The target was ferrous iron transport protein A from bacteria.

Target sequence: MYSLLANLRPGARGHVAAVDWDRMSLPEGRRLRELGLIEGANVELLHRGSLFLKDPLAVRVGRTTIIIRLAHAAAISIAEGAAA

Starting binder, a nanobody (both chains numbered sequentially): QVQLVESGGGLVQAGGSLRLSCAASGSISNALNVGWYRQAPGKQREVVATSLSGGLTTYADSVKGRFTISRDNDKNTVDLQMNNLKPEDTADYYCRALFLSPGAGLIKYWGQGTQVTVSS

The predicted pose of the binder on its target:
């Protein structure tokens, strides 16, 4: 089961299955790697900003909470419910 | 294998409109996304618009409100309607379909591109 981080509902958890680095500038890609949004990372969607815009997203990555734009969350594929 | 063929590019005056079409030879129903990218001379290729699994669409900030991506399931196409075109929209435009295969990772299919030139 794979979902985009951009499509998760609040409370959903999983791990990063793949990142579509073609959707990012070099500085953006480096920033995400520094924050740990790489294959294998554990993530949880905490909440979204505006329901109308669905932007930005608050995401827990390991032990850190980060804010990510919807466009970048669309680059990140999540294996939801690894136990399911 | 999926083959992607872009069409609809050309020369247009600033303020004008063009509609690009991306025709897929194979199924893209299982794609993570299908979208449009562009590359201007001397610049890196950038994402323009994407139709995501689950029906969501995303746009580059520079084209929001002017460009619309749409998919036609009957024709197996993904189109980009470009309105209020500006000279800075001049680029080669490429269609891409992205799949995630367990065990193989991300698999990318690119079209050969269609040139858009916007004259002032």
């Amino acid at each position: 089961m794979y979902s985009l981080l951009a499509n998760l509902r609040p409370g959903a958890r999983g791990h990063v299955a793949a990142v579509d680095w073609d959707r990012m500038s070099l500085p953006e890609g480096r920033r995400l790697r520094e924050l740990g949004l790489i294959e294998g990372a554990n993530v949880e969607l905490l909440h979204r900003g505006s329901l109308f815009l669905k932007d930005p997203l608050a995401v827990r990555v390991g032990r850190t909470t980060i804010i990510i734009r919807l466009a970048h969350a669309a680059a990140i594929s999540i294996a939801e419910g690894a136990a399911a | 294998q999926v083959q992607l063929v872009e069409s609809g590019g050309g020369l247009v005056q600033a303020g004008g409109s063009l509609r690009l079409s991306c025709a897929a030879s194979g199924s893209i129903s299982n794609a993570l996304n299908v979208g449009w990218y562009r590359q201007a001379p001397g610049k890196q290729r950038e994402v323009v618009a994407t139709s995501l699994s689950g029906g969501l669409t995303t746009y580059a900030d520079s084209v929001k409100g002017r460009f619309t991506i749409s998919r036609d399931n009957d024709k197996n196409t993904v189109d980009l309607q470009m309105n209020n075109l500006k000279p800075e929209d001049t680029a080669d435009y490429y269609c891409r379909a992205l799949f995630l295969s367990p065990g193989a990772g991300l698999i990318k299919y690119w079209g050969q591109g269609t040139q858009v030139t916007v004259s002032s």

All structures and effects on binding described here were computational predictions, plausible estimates rather than measurements.

## Mutant 1: P102G

P102, in the binder's CDR3 loop, lay against target Y2 and was replaced with glycine. In a word, the prediction for P102G was worse. The mutant could not be placed on the target with confidence. Glycine offers no side chain to the tyrosine ring and makes a backbone more flexible, either of which may have unsettled the loop.

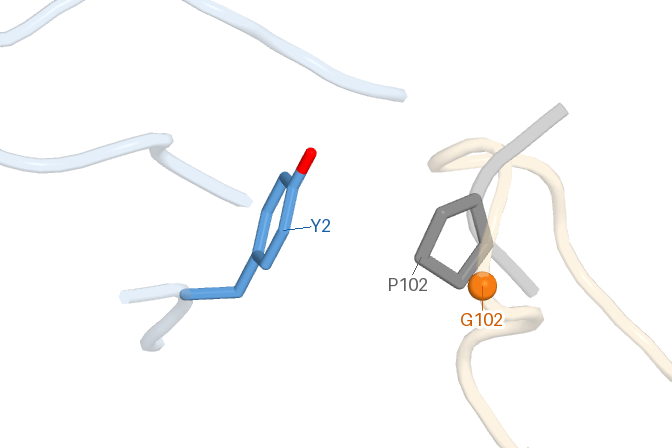
P102G near target Y2, with the old side chain in gray, the new one in orange and target residues in blue. Each close-up shows one of several predicted models, with close polar atoms joined by dashes; the text counts only contacts that most of the models share.

## Mutant 2: R96K

Binder R96, in CDR3, formed salt bridges with target D20 and D22. When R96K was introduced into the running best, predicted binding held steady. Lysine preserved these salt bridges, and binder N33 gained a hydrogen bond to the backbone of target A74. Another long, positively charged side chain apparently served the acidic patch equally well, and the substitution was not kept.

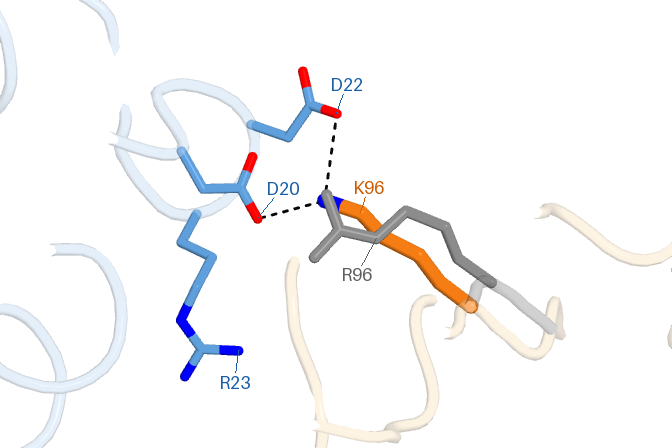
R96K with target D20, D22 and R23.

## Mutant 3: R96Y

The same arginine, paired with target D20 and D22, was next changed to tyrosine. The computed outcome was no real change in binding. Y96 gave up the salt bridges but hydrogen-bonded to target R23. Elsewhere, binder N33 bonded to the backbone of target A74, and binder T58 met target A71. These contacts may have offset the lost charge pairing. R96 was retained.

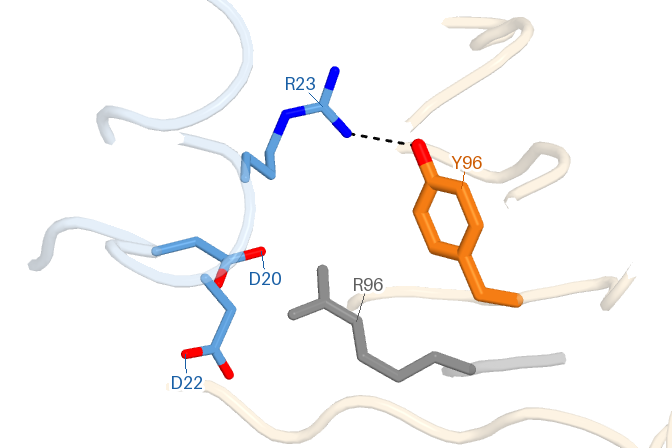
R96Y with target D20, D22 and R23.

## Mutant 4: N33F and L98I

Binder N33 (CDR1) only grazed target D20, R23 and A74, while binder L98 (CDR3) rested on D20. With N33F and L98I together, predicted binding got worse, and no reliable binding mode emerged. A phenyl ring may have been ill suited to the charged surroundings, or isoleucine's branching may have altered the fit against D20. The two effects could not be separated.

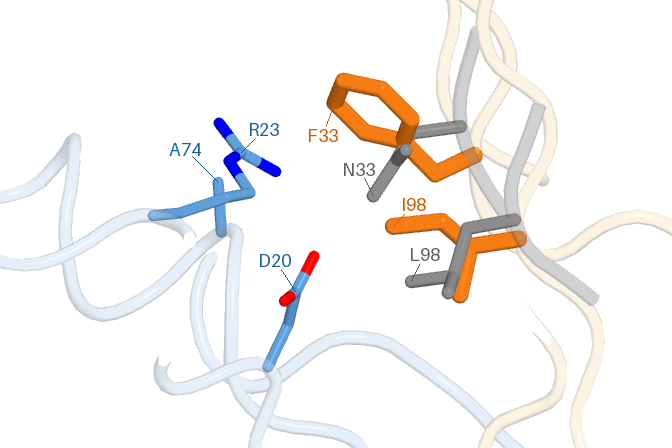
N33F and L98I with target D20, R23 and A74.

## Mutant 5: L52G

L52, in the binder's CDR2, made hydrophobic contact with target L4 and A74. Introduced into the binder, L52G left the predicted affinity essentially conserved. Glycine made no persistent contact with the target, which suggested that leucine had contributed little at this site. The substitution was not carried forward.

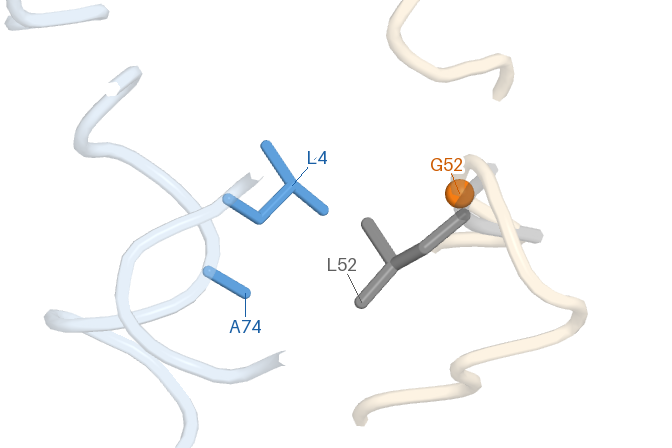
L52G with target L4 and A74.

## Mutant 6: T58W

Binder T58, in CDR2, hydrogen-bonded to target R23 and was exchanged for tryptophan. Built from the running best, this mutant was predicted to be the weaker binder. Its position on the target was uncertain. The substitution removed a hydroxyl able to accept a hydrogen bond from arginine, and the large indole may also have crowded the site.

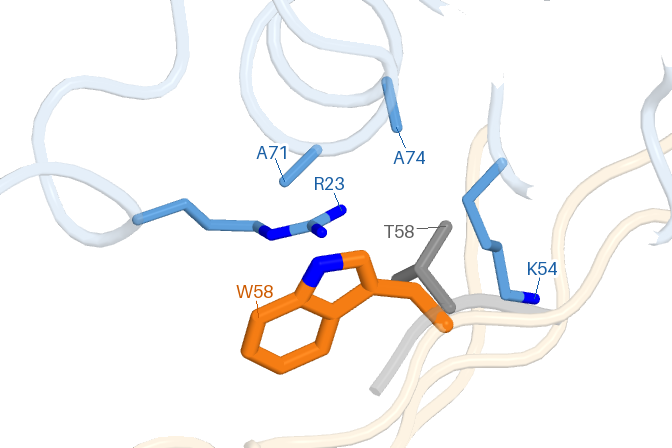
T58W with target R23, K54, A71 and A74.

## Mutant 7: S53D and L56V

In the binder's CDR2, the backbone of S53 hydrogen-bonded to target N7, and L56 lightly brushed target A6, N7 and L70. The predicted effect of S53D with L56V was, in a word, unfavorable. No dependable complex was obtained. Placing a charge near a largely uncharged surface may have been costly, as may shortening the leucine, but neither was tested alone.

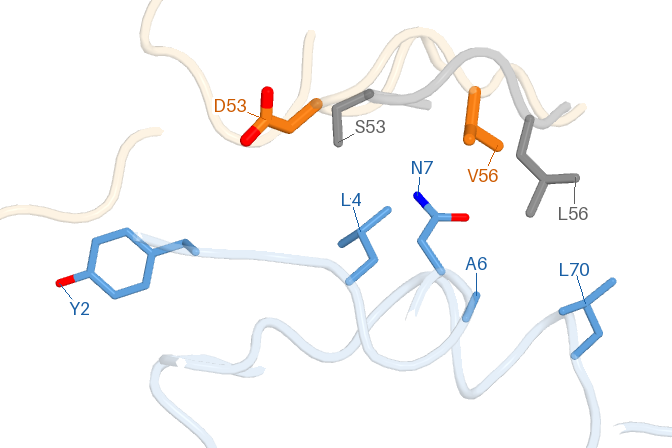
S53D and L56V with target Y2, L4, A6, N7 and L70.

## Mutant 8: L100P and L106W

In the binder's CDR3, L100 lay against target Y2, and L106 against target A18 and D20. When L100P and L106W were introduced together, modelled binding stayed level. P100 made no lasting contact, whereas W106 spread over target A18, V19, D20 and S77. Binder T58 gained contact with target A71, and binder L98 lost its contact with D20. Gains and losses plausibly cancelled, and the starting design remained the running best.

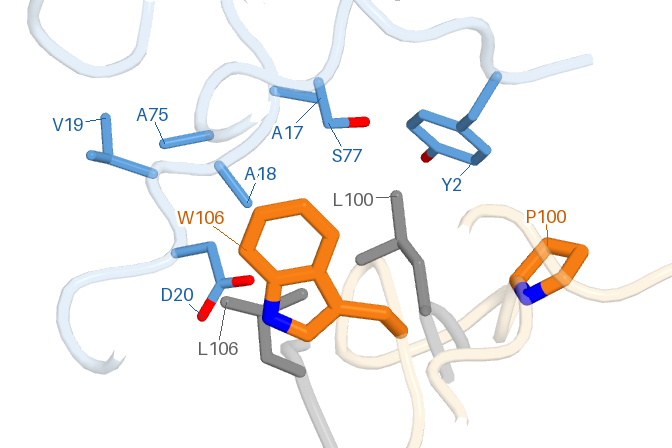
L100P and L106W with target Y2, A17, A18, V19, D20, A75 and S77.

## Mutant 9: L52F

Binder L52, which touched target L4 and A74, was changed to phenylalanine. The outcome was a predicted gain in binding. F52 kept those contacts and also reached target R23. The larger, flat, nonpolar ring probably filled space that leucine had left open between the hydrophobic residues and the arginine side chain. This mutant became the running best.

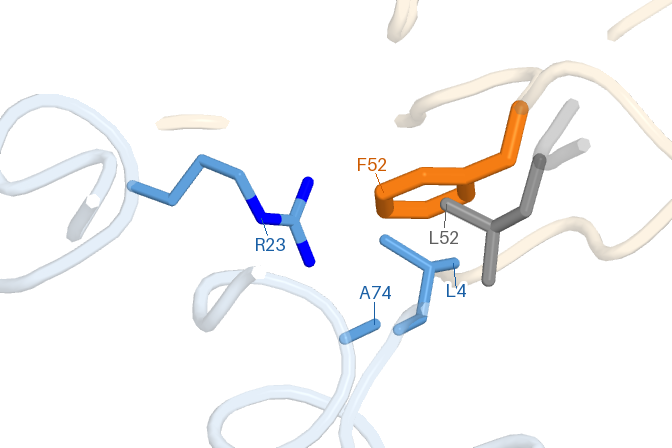
L52F with target L4, R23 and A74.

## Mutant 10: S53G

With F52 in place, the neighboring binder residue S53 no longer held a steady contact with the target. For S53G, predicted binding got better. Glycine made no regular contact either, so the contacts did not explain the gain. Its greater backbone freedom may have helped CDR2 accommodate the phenylalanine. The substitution was carried forward.

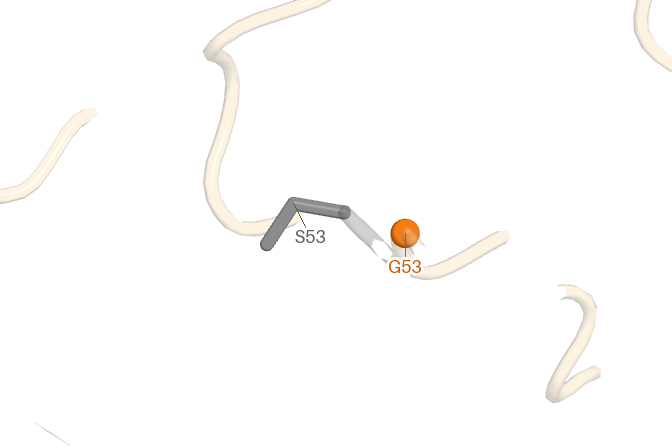
S53G, with no target residue close enough to be drawn.

## Mutant 11: L32F and T58N

Binder L32 (CDR1) made only marginal contact with target L4 and S77, and binder T58 hydrogen-bonded to target R23. Introduced together, L32F and T58N severely compromised the predicted affinity. The mutant had no well-defined placement on the target. As with T58W, disturbing the bond to R23 was a possible cause, but the added bulk at position 32 could equally have been responsible.

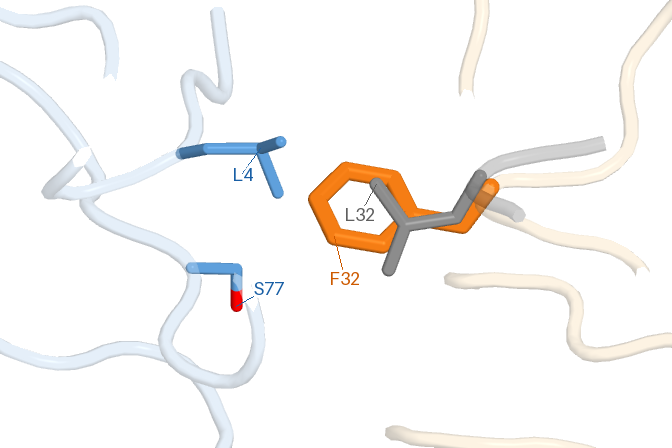
L32F with target L4 and S77.

## Mutant 12: F52Y

Binder F52 sat against target L4, R23 and A74, and F52Y added a hydroxyl to its ring. Compared with the running best, this mutant was predicted to be a far weaker binder, and it could not be positioned reliably. The hydroxyl probably lacked room or a hydrogen-bonding partner in this partly hydrophobic site, so an aromatic ring alone did not appear sufficient.

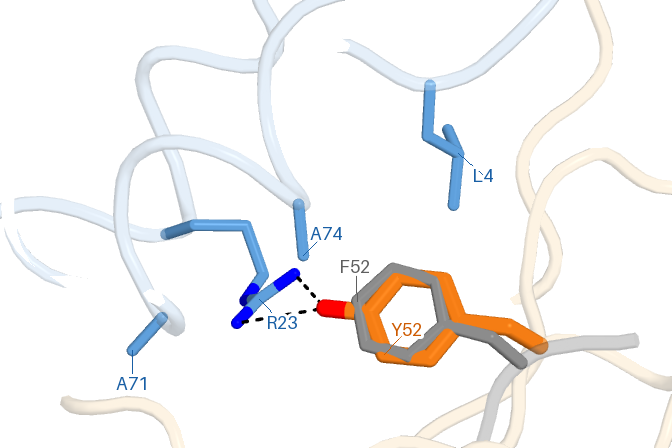
F52Y with target L4, R23, A71 and A74.

## Mutant 13: P102Y

In the running best, binder P102 now barely reached target Y2. Summed up in a word, the computed effect of P102Y was neutral. The new tyrosine packed against Y2 without apparent benefit, and proline was retained. Taken with P102G, this suggested that the position tolerated different ring-containing residues more readily than a flexible glycine.

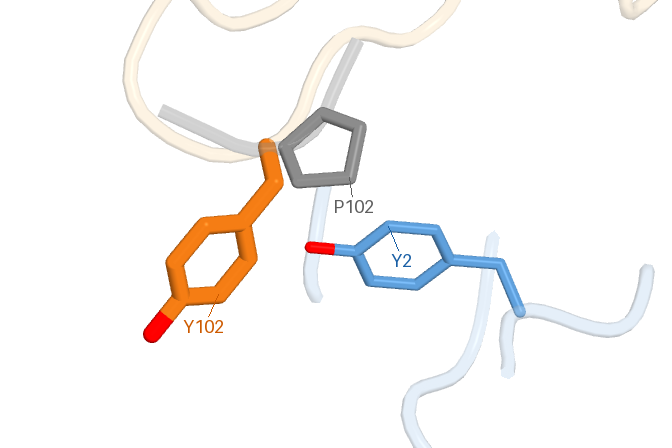
P102Y with target Y2.

## Mutant 14: S101Y and L106M

In the binder's CDR3, S101 had no stable target contact, and L106 touched target A18. When S101Y and L106M were introduced into the running best, predicted binding improved. Y101 also stayed clear of the target, but M106 extended across target A18, V19 and D20, and binder P102 settled onto target Y2. Flexible methionine may have followed the target's strand more closely, or tyrosine may have shaped the loop. Neither could be credited alone, and both were kept.

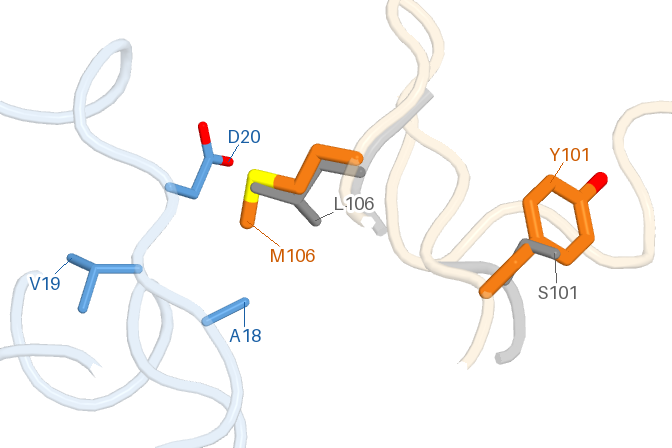
S101Y and L106M with target A18, V19 and D20.

## Mutant 15: F52L

Binder F52, in contact with target L4, R23 and A74, was returned to leucine. The outcome was a large predicted loss of binding. L52 still touched L4 and A74 and made a backbone hydrogen bond to target N7, but it did not reach R23.

Binder L32 gained contact with target Y2 and L4, as did binder L56 with N7. Meanwhile, binder N33, Y37 and V47 lost their respective contacts with target D20, D22 and R23. The binder appeared to have shifted toward the target's N-terminus, suggesting that phenylalanine helped seat it against the charged patch.

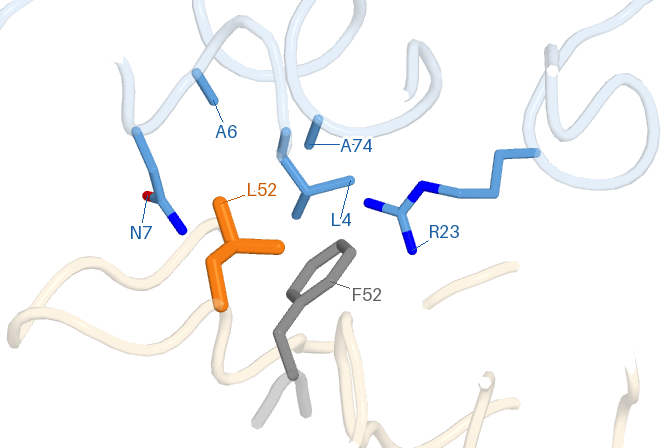
F52L with target L4, A6, N7, R23 and A74.

## Mutant 16: L100F

Binder L100, in CDR3, lay against target Y2 and A18. In the case of L100F, modelled binding got much worse. Phenylalanine kept these contacts and added target A17, so the contacts did not account for the loss. Since the smaller proline had been tolerated earlier, albeit alongside L106W, the ring may have been too bulky for the loop to sit well.

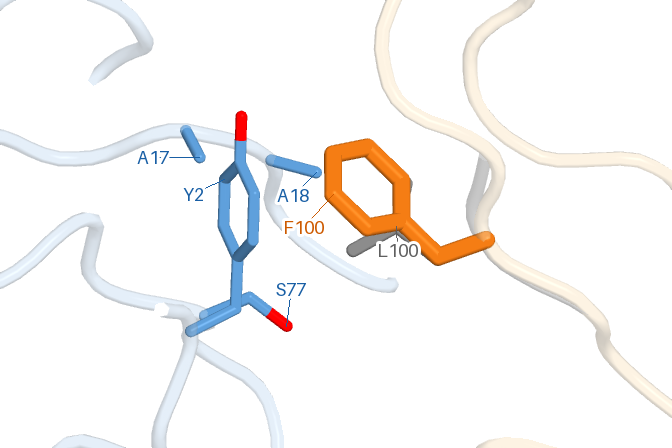
L100F with target Y2, A17, A18 and S77.

## Mutant 17: R96V

Binder R96 still formed salt bridges with target D20 and D22 in the running best. Introduced into this binder, R96V sharply reduced the predicted affinity, and no trustworthy arrangement of the complex was found. Short, nonpolar valine could presumably neither pair with the aspartates, as lysine had, nor supply an alternative hydrogen bond, as tyrosine had.

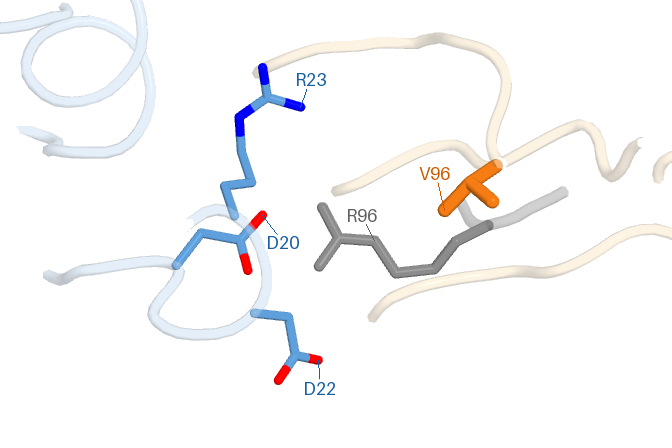
R96V with target D20, D22 and R23.

## Mutant 18: R96H

Histidine was also tried in place of binder R96, the partner of target D20 and D22. The resulting mutant was predicted to bind far more weakly than the running best, and its placement was again uncertain. Histidine is mostly uncharged at neutral pH and has less reach than arginine, lysine or tyrosine. Length and polarity may therefore both have mattered, although lysine and tyrosine were tested only in the starting design.

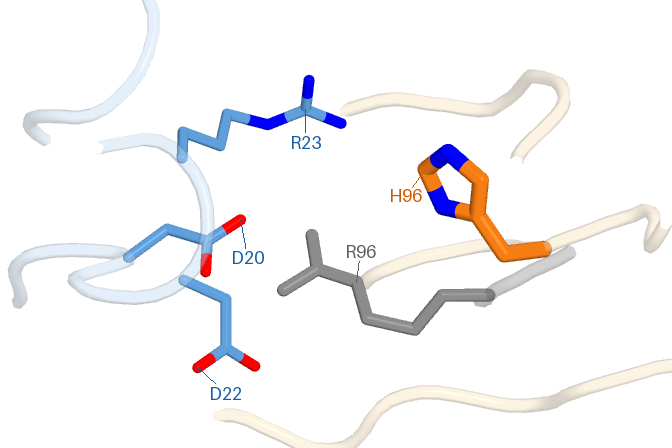
R96H with target D20, D22 and R23.

## Mutant 19: G105R

G105, in the binder's CDR3, had no sustained contact with the target. In a word, the prediction for G105R was better. Arginine made no steady contact itself, but the surrounding contacts changed. Binder G103 and A104 formed backbone hydrogen bonds to target Y2, and A104 met target A17. Binder P102 left Y2, and binder M106 left target A18 and V19. Replacing glycine probably favored a different loop conformation, and the substitution was kept.

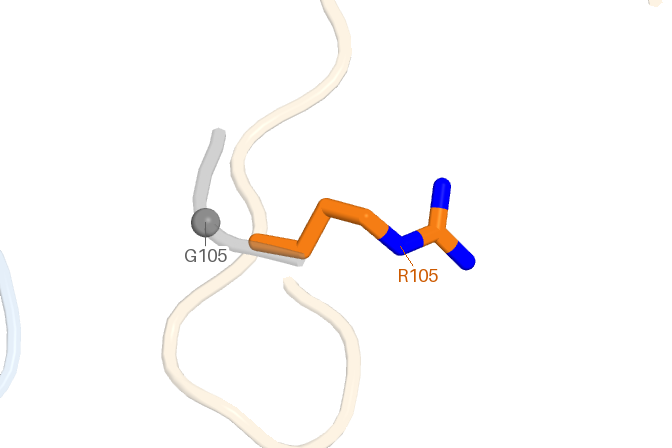
G105R, with no target residue close enough to be drawn.

## Final design and target preferences

The best design overall was mutant 19, which carried L52F, S53G, S101Y, G105R and L106M. It was predicted to bind far better than the starting design, with a confidently modelled interface.

Final sequence: QVQLVESGGGLVQAGGSLRLSCAASGSISNALNVGWYRQAPGKQREVVATSFGGGLTTYADSVKGRFTISRDNDKNTVDLQMNNLKPEDTADYYCRALFLYPGARMIKYWGQGTQVTVSS

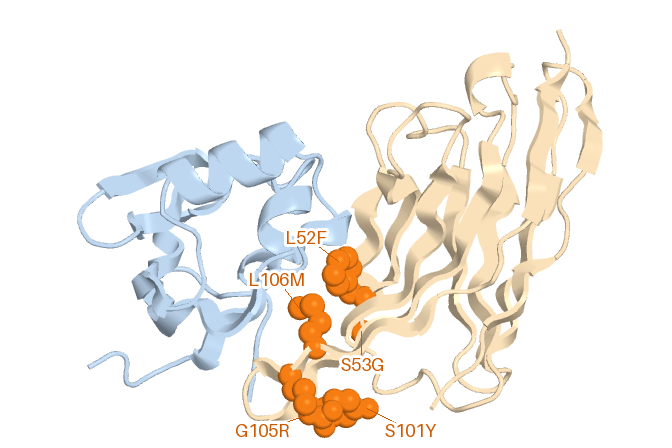
The whole final complex, with the target in pale blue, the binder in pale orange and the side chains that differ from the start as orange spheres.

The predictions favored a binder that engaged the target's charged D20, D22 and R23 patch together with the adjacent hydrophobic surface. Binder position 52 was best served by phenylalanine, lying against target L4, R23 and A74. Position 96 called for a long side chain that was charged or could hydrogen-bond, with arginine bridging D20 and D22. Binder N33 and L98 also engaged D20, K108 paired with D22, and the small hydroxyl-bearing T50 and T58 bonded to R23. Framework contacts, not themselves varied, included binder Y37, Q44 and V47 against target D22, L26 and R23, respectively, and a salt bridge from binder D61 to target R69.

Around target Y2, A17 and A18, the predictions favored leucine at binder position 100 and a CDR3 shaped to offer backbone hydrogen bonds to Y2. Glycine at 53 and arginine at 105 appeared to help indirectly, and tyrosine at 101 with methionine at 106 was favored as a pair. The choices to avoid, by prediction, were tyrosine or a return to leucine at 52, tryptophan at 58, valine or histidine at 96, phenylalanine at 100 and glycine at 102. Additional contacts alone did not reliably improve predicted binding.